Mutating a minibinder against an ArsR/SmtB family metalloregulator

The target is a metalloregulator ArsR/SmtB family transcription factor.

Target sequence: MRIFDILGDPVRRRILELLGTREMSAGELVEAIRGEFGISQPAVSQHLRVLREGGLSVVRAEAQRRLYTLRAEPLAEIEAWLAGFHTKPAKASDKKLRKEAKHGKKRKKHKAALAHLPKVPKRRKSKS

Starting binder sequence: MLRISRKGFKRLRRRHGGPQGEVLDWLYRQANSRPESSFSPVELLLARALREAVEEEEEEEEN

The predicted pose of the binder on its target:
């Protein structure tokens, strides 16, 4: 929920795109964003603070520079939100649970092949 | 290239406005603008999750 407030802003989305390619110094981020969006340096710094406080970046000192790196953990909320469109038990599981309590029955199991697409067979089935 | 159905995406997008819709547009544009080999692991995870959600949307529509 909070992640969508942070990323509803196009400047913050653009900062994440830049950090997704490599780590960058504060100066590099300010120059890129100020040139692209025409906002002030303090405004860019405010966006960086929002992202850091939201857990989407960390900063480390290197020599006389501060380097920002993307932290992807909060983006898991977006992935979970997308996955929830079909993992809600009230809906997606109905079709699979037609076979009574699946553990009471052992197995009629040809389902090993098909039942494992949505979730269990998260192996990279495809080699790509 | 990660392929995400435009019709399915428009249907999903219609269900979600505001900041959620902005994020959906952003993810769709990212998935369609670059080859998969250029994605970070998180970008790839999100793009694949979006494709699955869009594919589920299309399957419901076909029936």

All structures and binding outcomes here are computed predictions, not measurements.

The first design makes L12->V, E22->S and S40->E in the binder, and predicted binding is much weaker than at the start. Originally, binder L12 rests on target F85 and binder E22 forms a salt bridge with target R13. Shorter side chains could compromise both, but the mutant cannot be placed reliably. The start remains the running best.

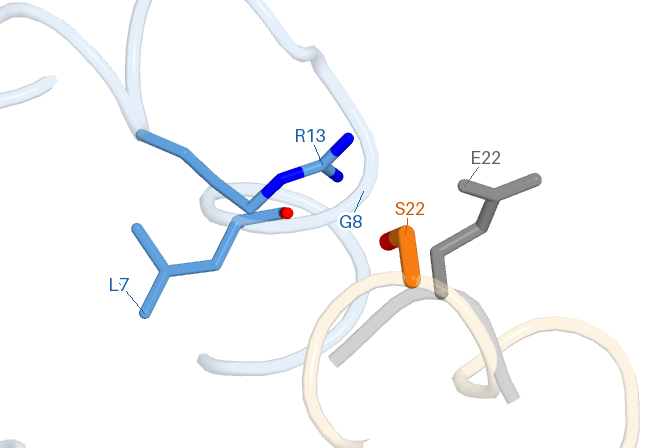
E22->S overlaid on the earlier pose near target L7, G8 and R13, with the old side chain gray, the new orange and target residues blue. Only one of the repeated predictions is pictured each time, with dashes for its possible hydrogen bonds; only those that persist from model to model count as bonds in the text.

Pairing Q20->L with L46->F is predicted to be severely damaging. Binder Q20 normally lies against target F4 and W81, and binder L46 against target L75, I78 and E79. No dependable binding mode emerges, so crowding by the larger phenylalanine is only a guess.

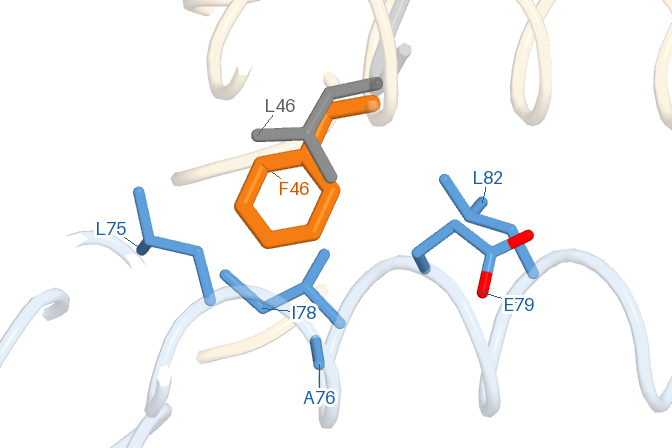
L46->F overlaid on the earlier pose, near target L75, I78, E79 and L82.

With K7->R, H16->S, E52->R and N63->Q, the modelled interaction gets stronger. Binder H16 leans on target W81 and F85, whereas serine only grazes them. The binder shifts, its R15 reaching target F85 and its E56 hydrogen bonding to target H86. The other new residues make no lasting contact, so the smaller serine may be what permits this move. All four mutations enter the running best.

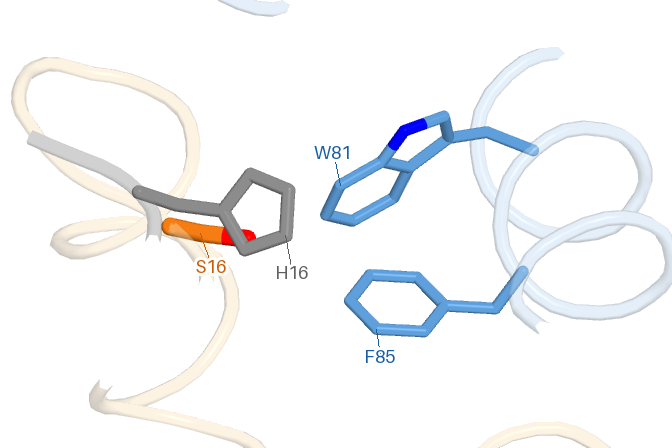
H16->S beside target W81 and F85.

The combination R29->Y, Q30->R and L50->W makes predicted binding much weaker. Binder position 30 trades its hydrogen bond to target E17 for a salt bridge, and binder W50 still meets target L82. However, the binder moves, separating its V23 from target I78 and its L46 from target E79. The added bulk may pry these helices apart.

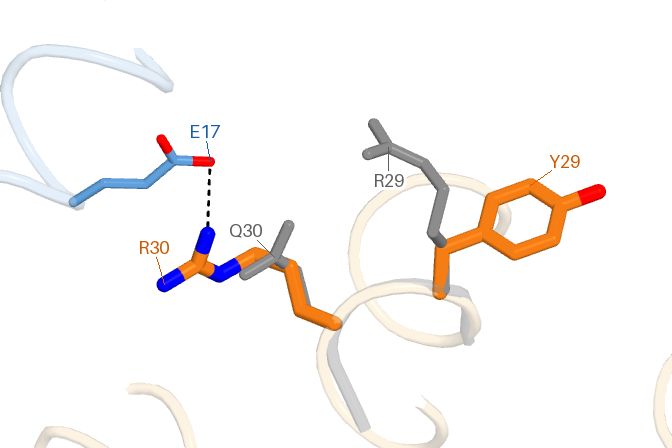
Q30->R and R29->Y with target E17, the old binder overlaid on the new pose.

Together, Q20->M and V23->L are predicted to be highly damaging. Binder V23 sits among target F4, L7 and I78, and binder Q20 also touches target F4. Both replacements are hydrophobic, which suggests that this patch also demands a particular shape, though the mutant's placement is too uncertain to tell.

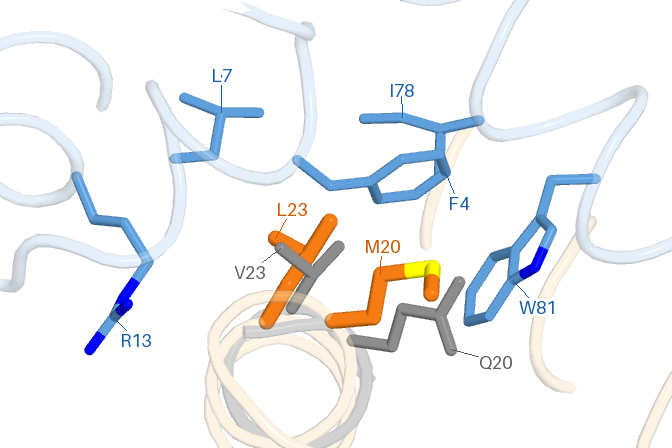
V23->L and Q20->M with target F4, L7, I78 and W81.

A design carrying V23->I and L45->V has stronger predicted binding and becomes the running best. Binder I23 keeps the contacts with target F4, L7 and I78; isoleucine adds a carbon while preserving valine's beta branching, perhaps filling the space better. Binder V45 settles against target E79, which leucine only brushed, and also meets target L114. Either mutation could supply the gain.

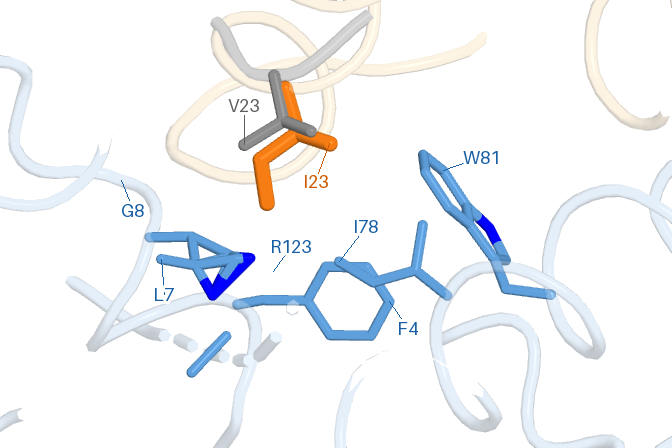
V23->I among target F4, L7 and I78, the old binder overlaid on the new pose.

After R15->F, P19->L, L27->F and E56->P, the modelled interaction gets much weaker. Binder position 15 moves from target F85 to target L117, and binder position 19 from target F4 to target G8. Binder F27 engages target I78 while binder I23 loses it. Proline gives up the hydrogen bond to target H86 and may also distort the binder's third helix.

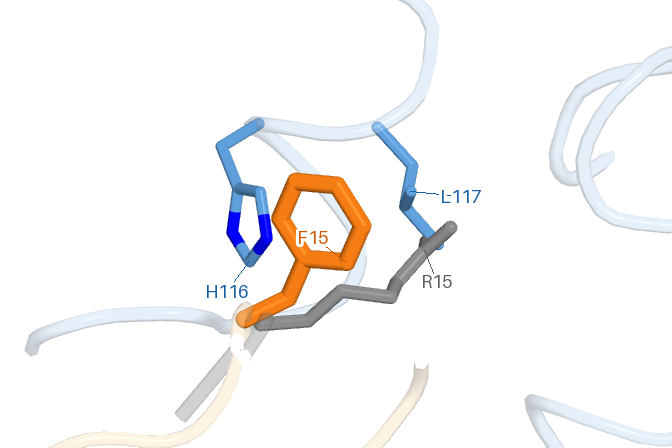
R15->F near target H116 and L117, the old binder overlaid on the new pose.

Combining E22->F, I23->N and A49->I is predicted to be very damaging, and no trustworthy arrangement results. The mutations remove the charge that pairs with target R13, put a polar amide where the binder meets target F4, L7 and I78, and enlarge the alanine facing target L82. Any of these could be costly.

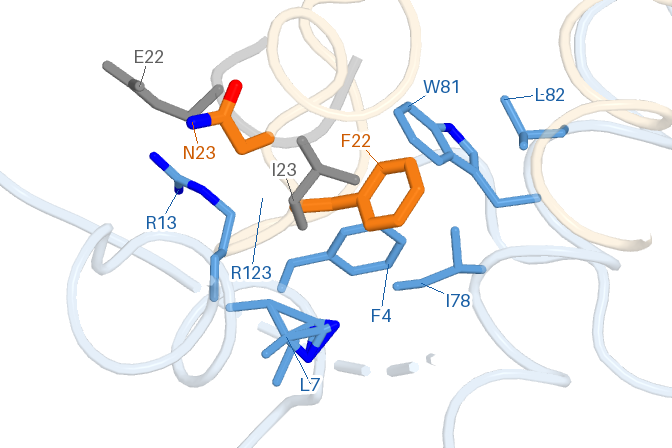
I23->N and E22->F overlaid on the earlier pose, near target F4, L7, R13 and I78.

The set L24->M, V42->A and E56->R is predicted to be advantageous. Flexible binder M24 spans target W81 and F85, where leucine reached only the tryptophan, and methionine generally suits aromatic neighbours. Binder A42 loosens the contact with target A72, while binder R56 stays against target H86 without the earlier hydrogen bond. As the binder shifts, its S40 gains target G20 and its V45 loses target L114. The wider aromatic contact may contribute, but the three mutations join the running best as a group.

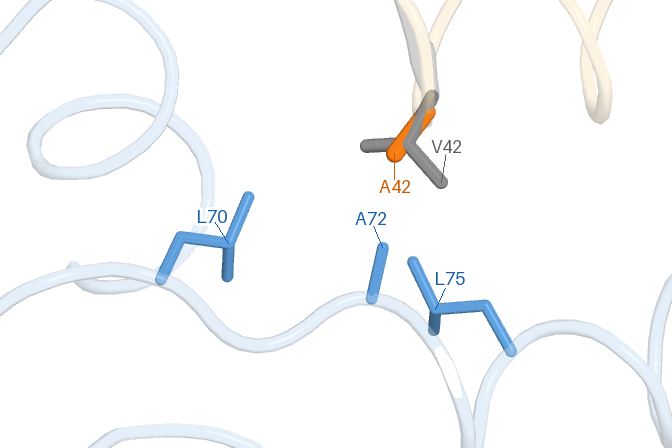
V42->A near target L70, A72 and L75, the old binder overlaid on the new pose.

R29->E with E60->A is predicted to be tolerated, with little change either way. It removes a positive charge close to target R13, but also the contact between binder E60 and target H86. The effects may cancel or both be small, and the running best is unchanged.

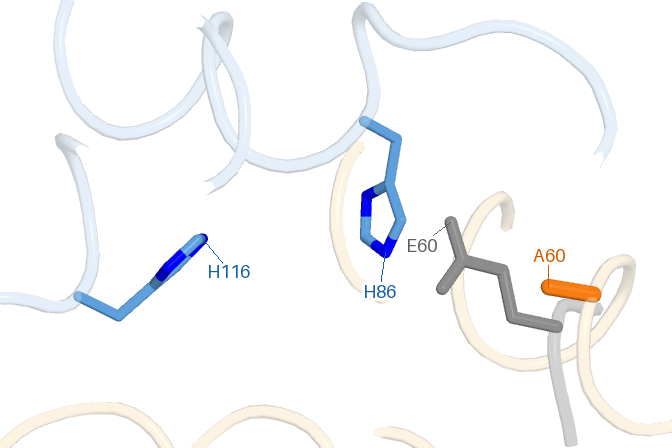
E60->A with target H86 and H116.

Predicted binding with V54->A, R56->A and E60->A stays about level. Binder A56 still touches target H86 and binder A60 finds target P89, although binder E57 loses its hydrogen bond to target H86. Long side chains seem dispensable at this end of the third helix. These mutations are not carried forward.

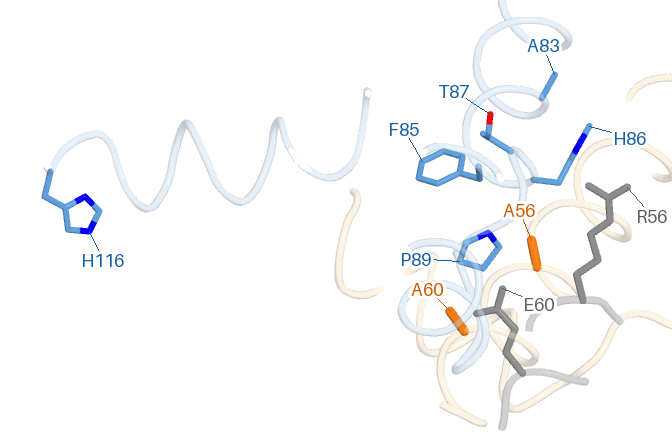
R56->A and E60->A near target F85, H86 and P89.

With P19->K, A42->V and V45->L, the modelled interaction gets weaker. Binder K19 forms a salt bridge with target D5 but lacks proline's contact with target F4. The other two mutations restore starting residues, which touch target A72, L75 and E79. The new ion pair may be a poor trade for packing on an aromatic ring, or the reversions may undo earlier gains.

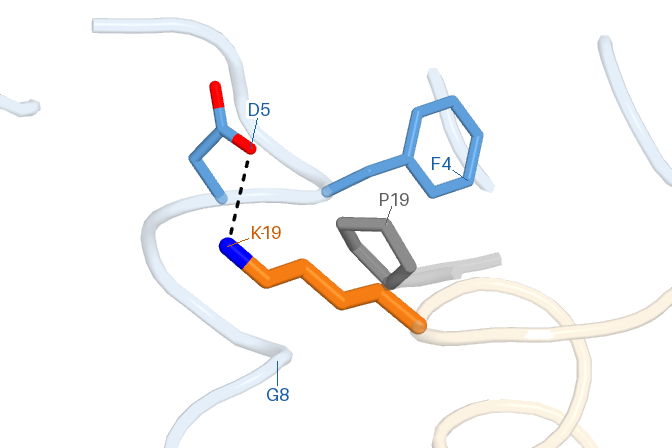
P19->K with target F4, D5 and G8.

A design with E22->Y, E43->K, V45->L and E57->L shows weaker predicted binding. Binder K43 turns a like-charge encounter with target E17 into a salt bridge. Against that, binder Y22 gives up the bridge to target R13 and lies on target G8, and binder L57 loses the hydrogen bond to target H86. The losses plausibly outweigh the gain.

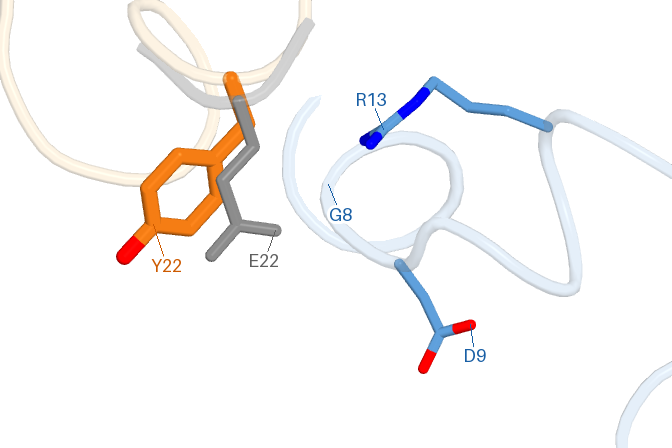
E22->Y near target G8, D9 and R13.

The pair W26->F and R56->K is predicted to be damaging. Binder W26 lies across target R13, L16 and E17 and hydrogen bonds to that glutamate. Phenylalanine, smaller and without the indole NH, loses both that bond and target L16. Since binder K56 keeps touching target H86, the tryptophan is the likelier loss.

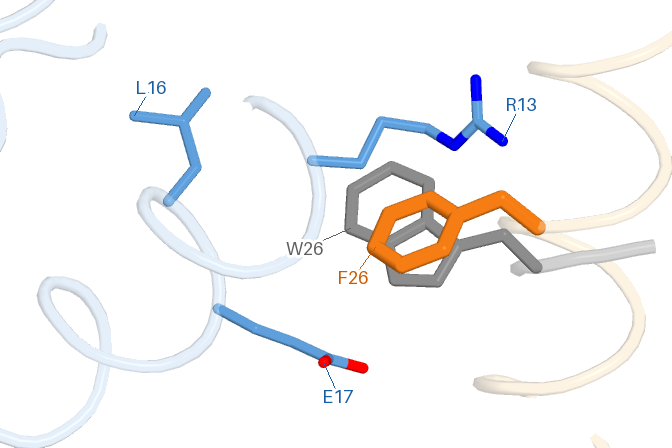
W26->F against target R13, L16 and E17.

On making Q20->W and E43->Y, the modelled interaction gets far weaker. Binder W20 meets target F4 and W81 as glutamine did, but the binder shifts, its Y43 leaving target E17 and its E60 leaving target H86. Tryptophan may be too bulky here, though the contacts hardly explain so large a drop.

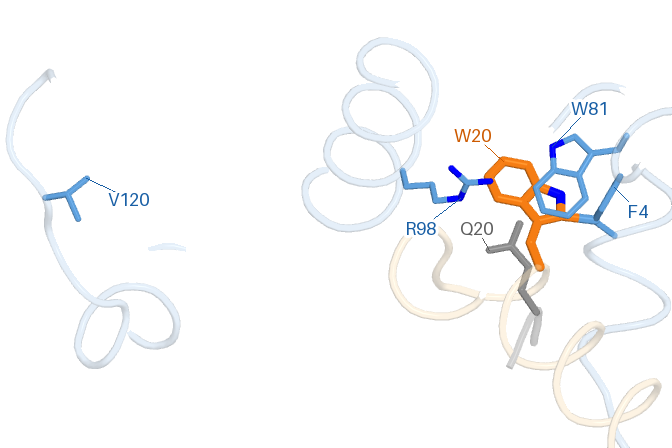
Q20->W beside target F4 and W81.

L12->A, E43->D and E60->N together give weaker predicted binding. Binder A12 still touches target F85, but binder D43 loses target E17 and binder N60 only skims target H86. Binder Q30 now rests on target E17 without a hydrogen bond. Shortening three side chains may add up to a looser fit.

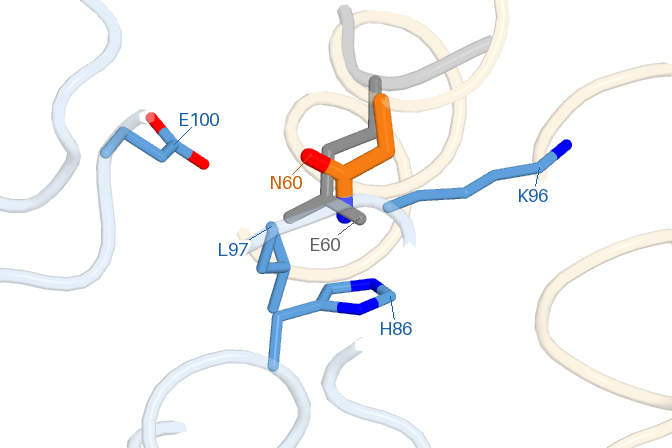
E60->N near target H86, the old binder overlaid on the new pose.

The best design overall is the one completed by L24->M, V42->A and E56->R, which also carries K7->R, H16->S, V23->I, L45->V, E52->R and N63->Q. Its predicted binding is far stronger than the start's, and its interface is modelled with confidence.

Final binder sequence: MLRISRRGFKRLRRRSGGPQGEIMDWLYRQANSRPESSFSPAELVLARALRRAVEREEEEEEQ

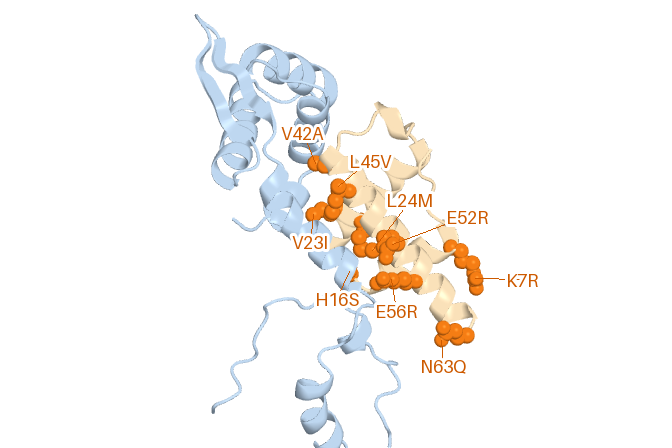
The final complex, with the target pale blue, the binder pale orange and side chains that differ from the start as orange spheres.

The predictions favor a closely fitted, mostly hydrophobic face. Binder P19, Q20 and I23 surround target F4, with the isoleucine also reaching target L7 and I78. Binder M24 spans target W81 and F85, and binder L12 and R15 add to the packing on the latter. Along the third helix, modest aliphatic side chains at binder V45, L46, A49 and L50 cover target L75, I78, E79 and L82.

Around this face, the predictions favor an acid at binder position 22 for target R13, and hydrogen bond donors, binder W26 and Q30, for target E17. Binder positions 56 and 60, near target H86, are more forgiving. Because mutations always come in groups, the cautions are tentative: avoid hydrophobic replacements for binder Q20, leucine or a polar residue at binder position 23, aromatics at binder positions 46 and 50, and proline within the third helix. A new salt bridge does not appear to compensate for losing established contacts.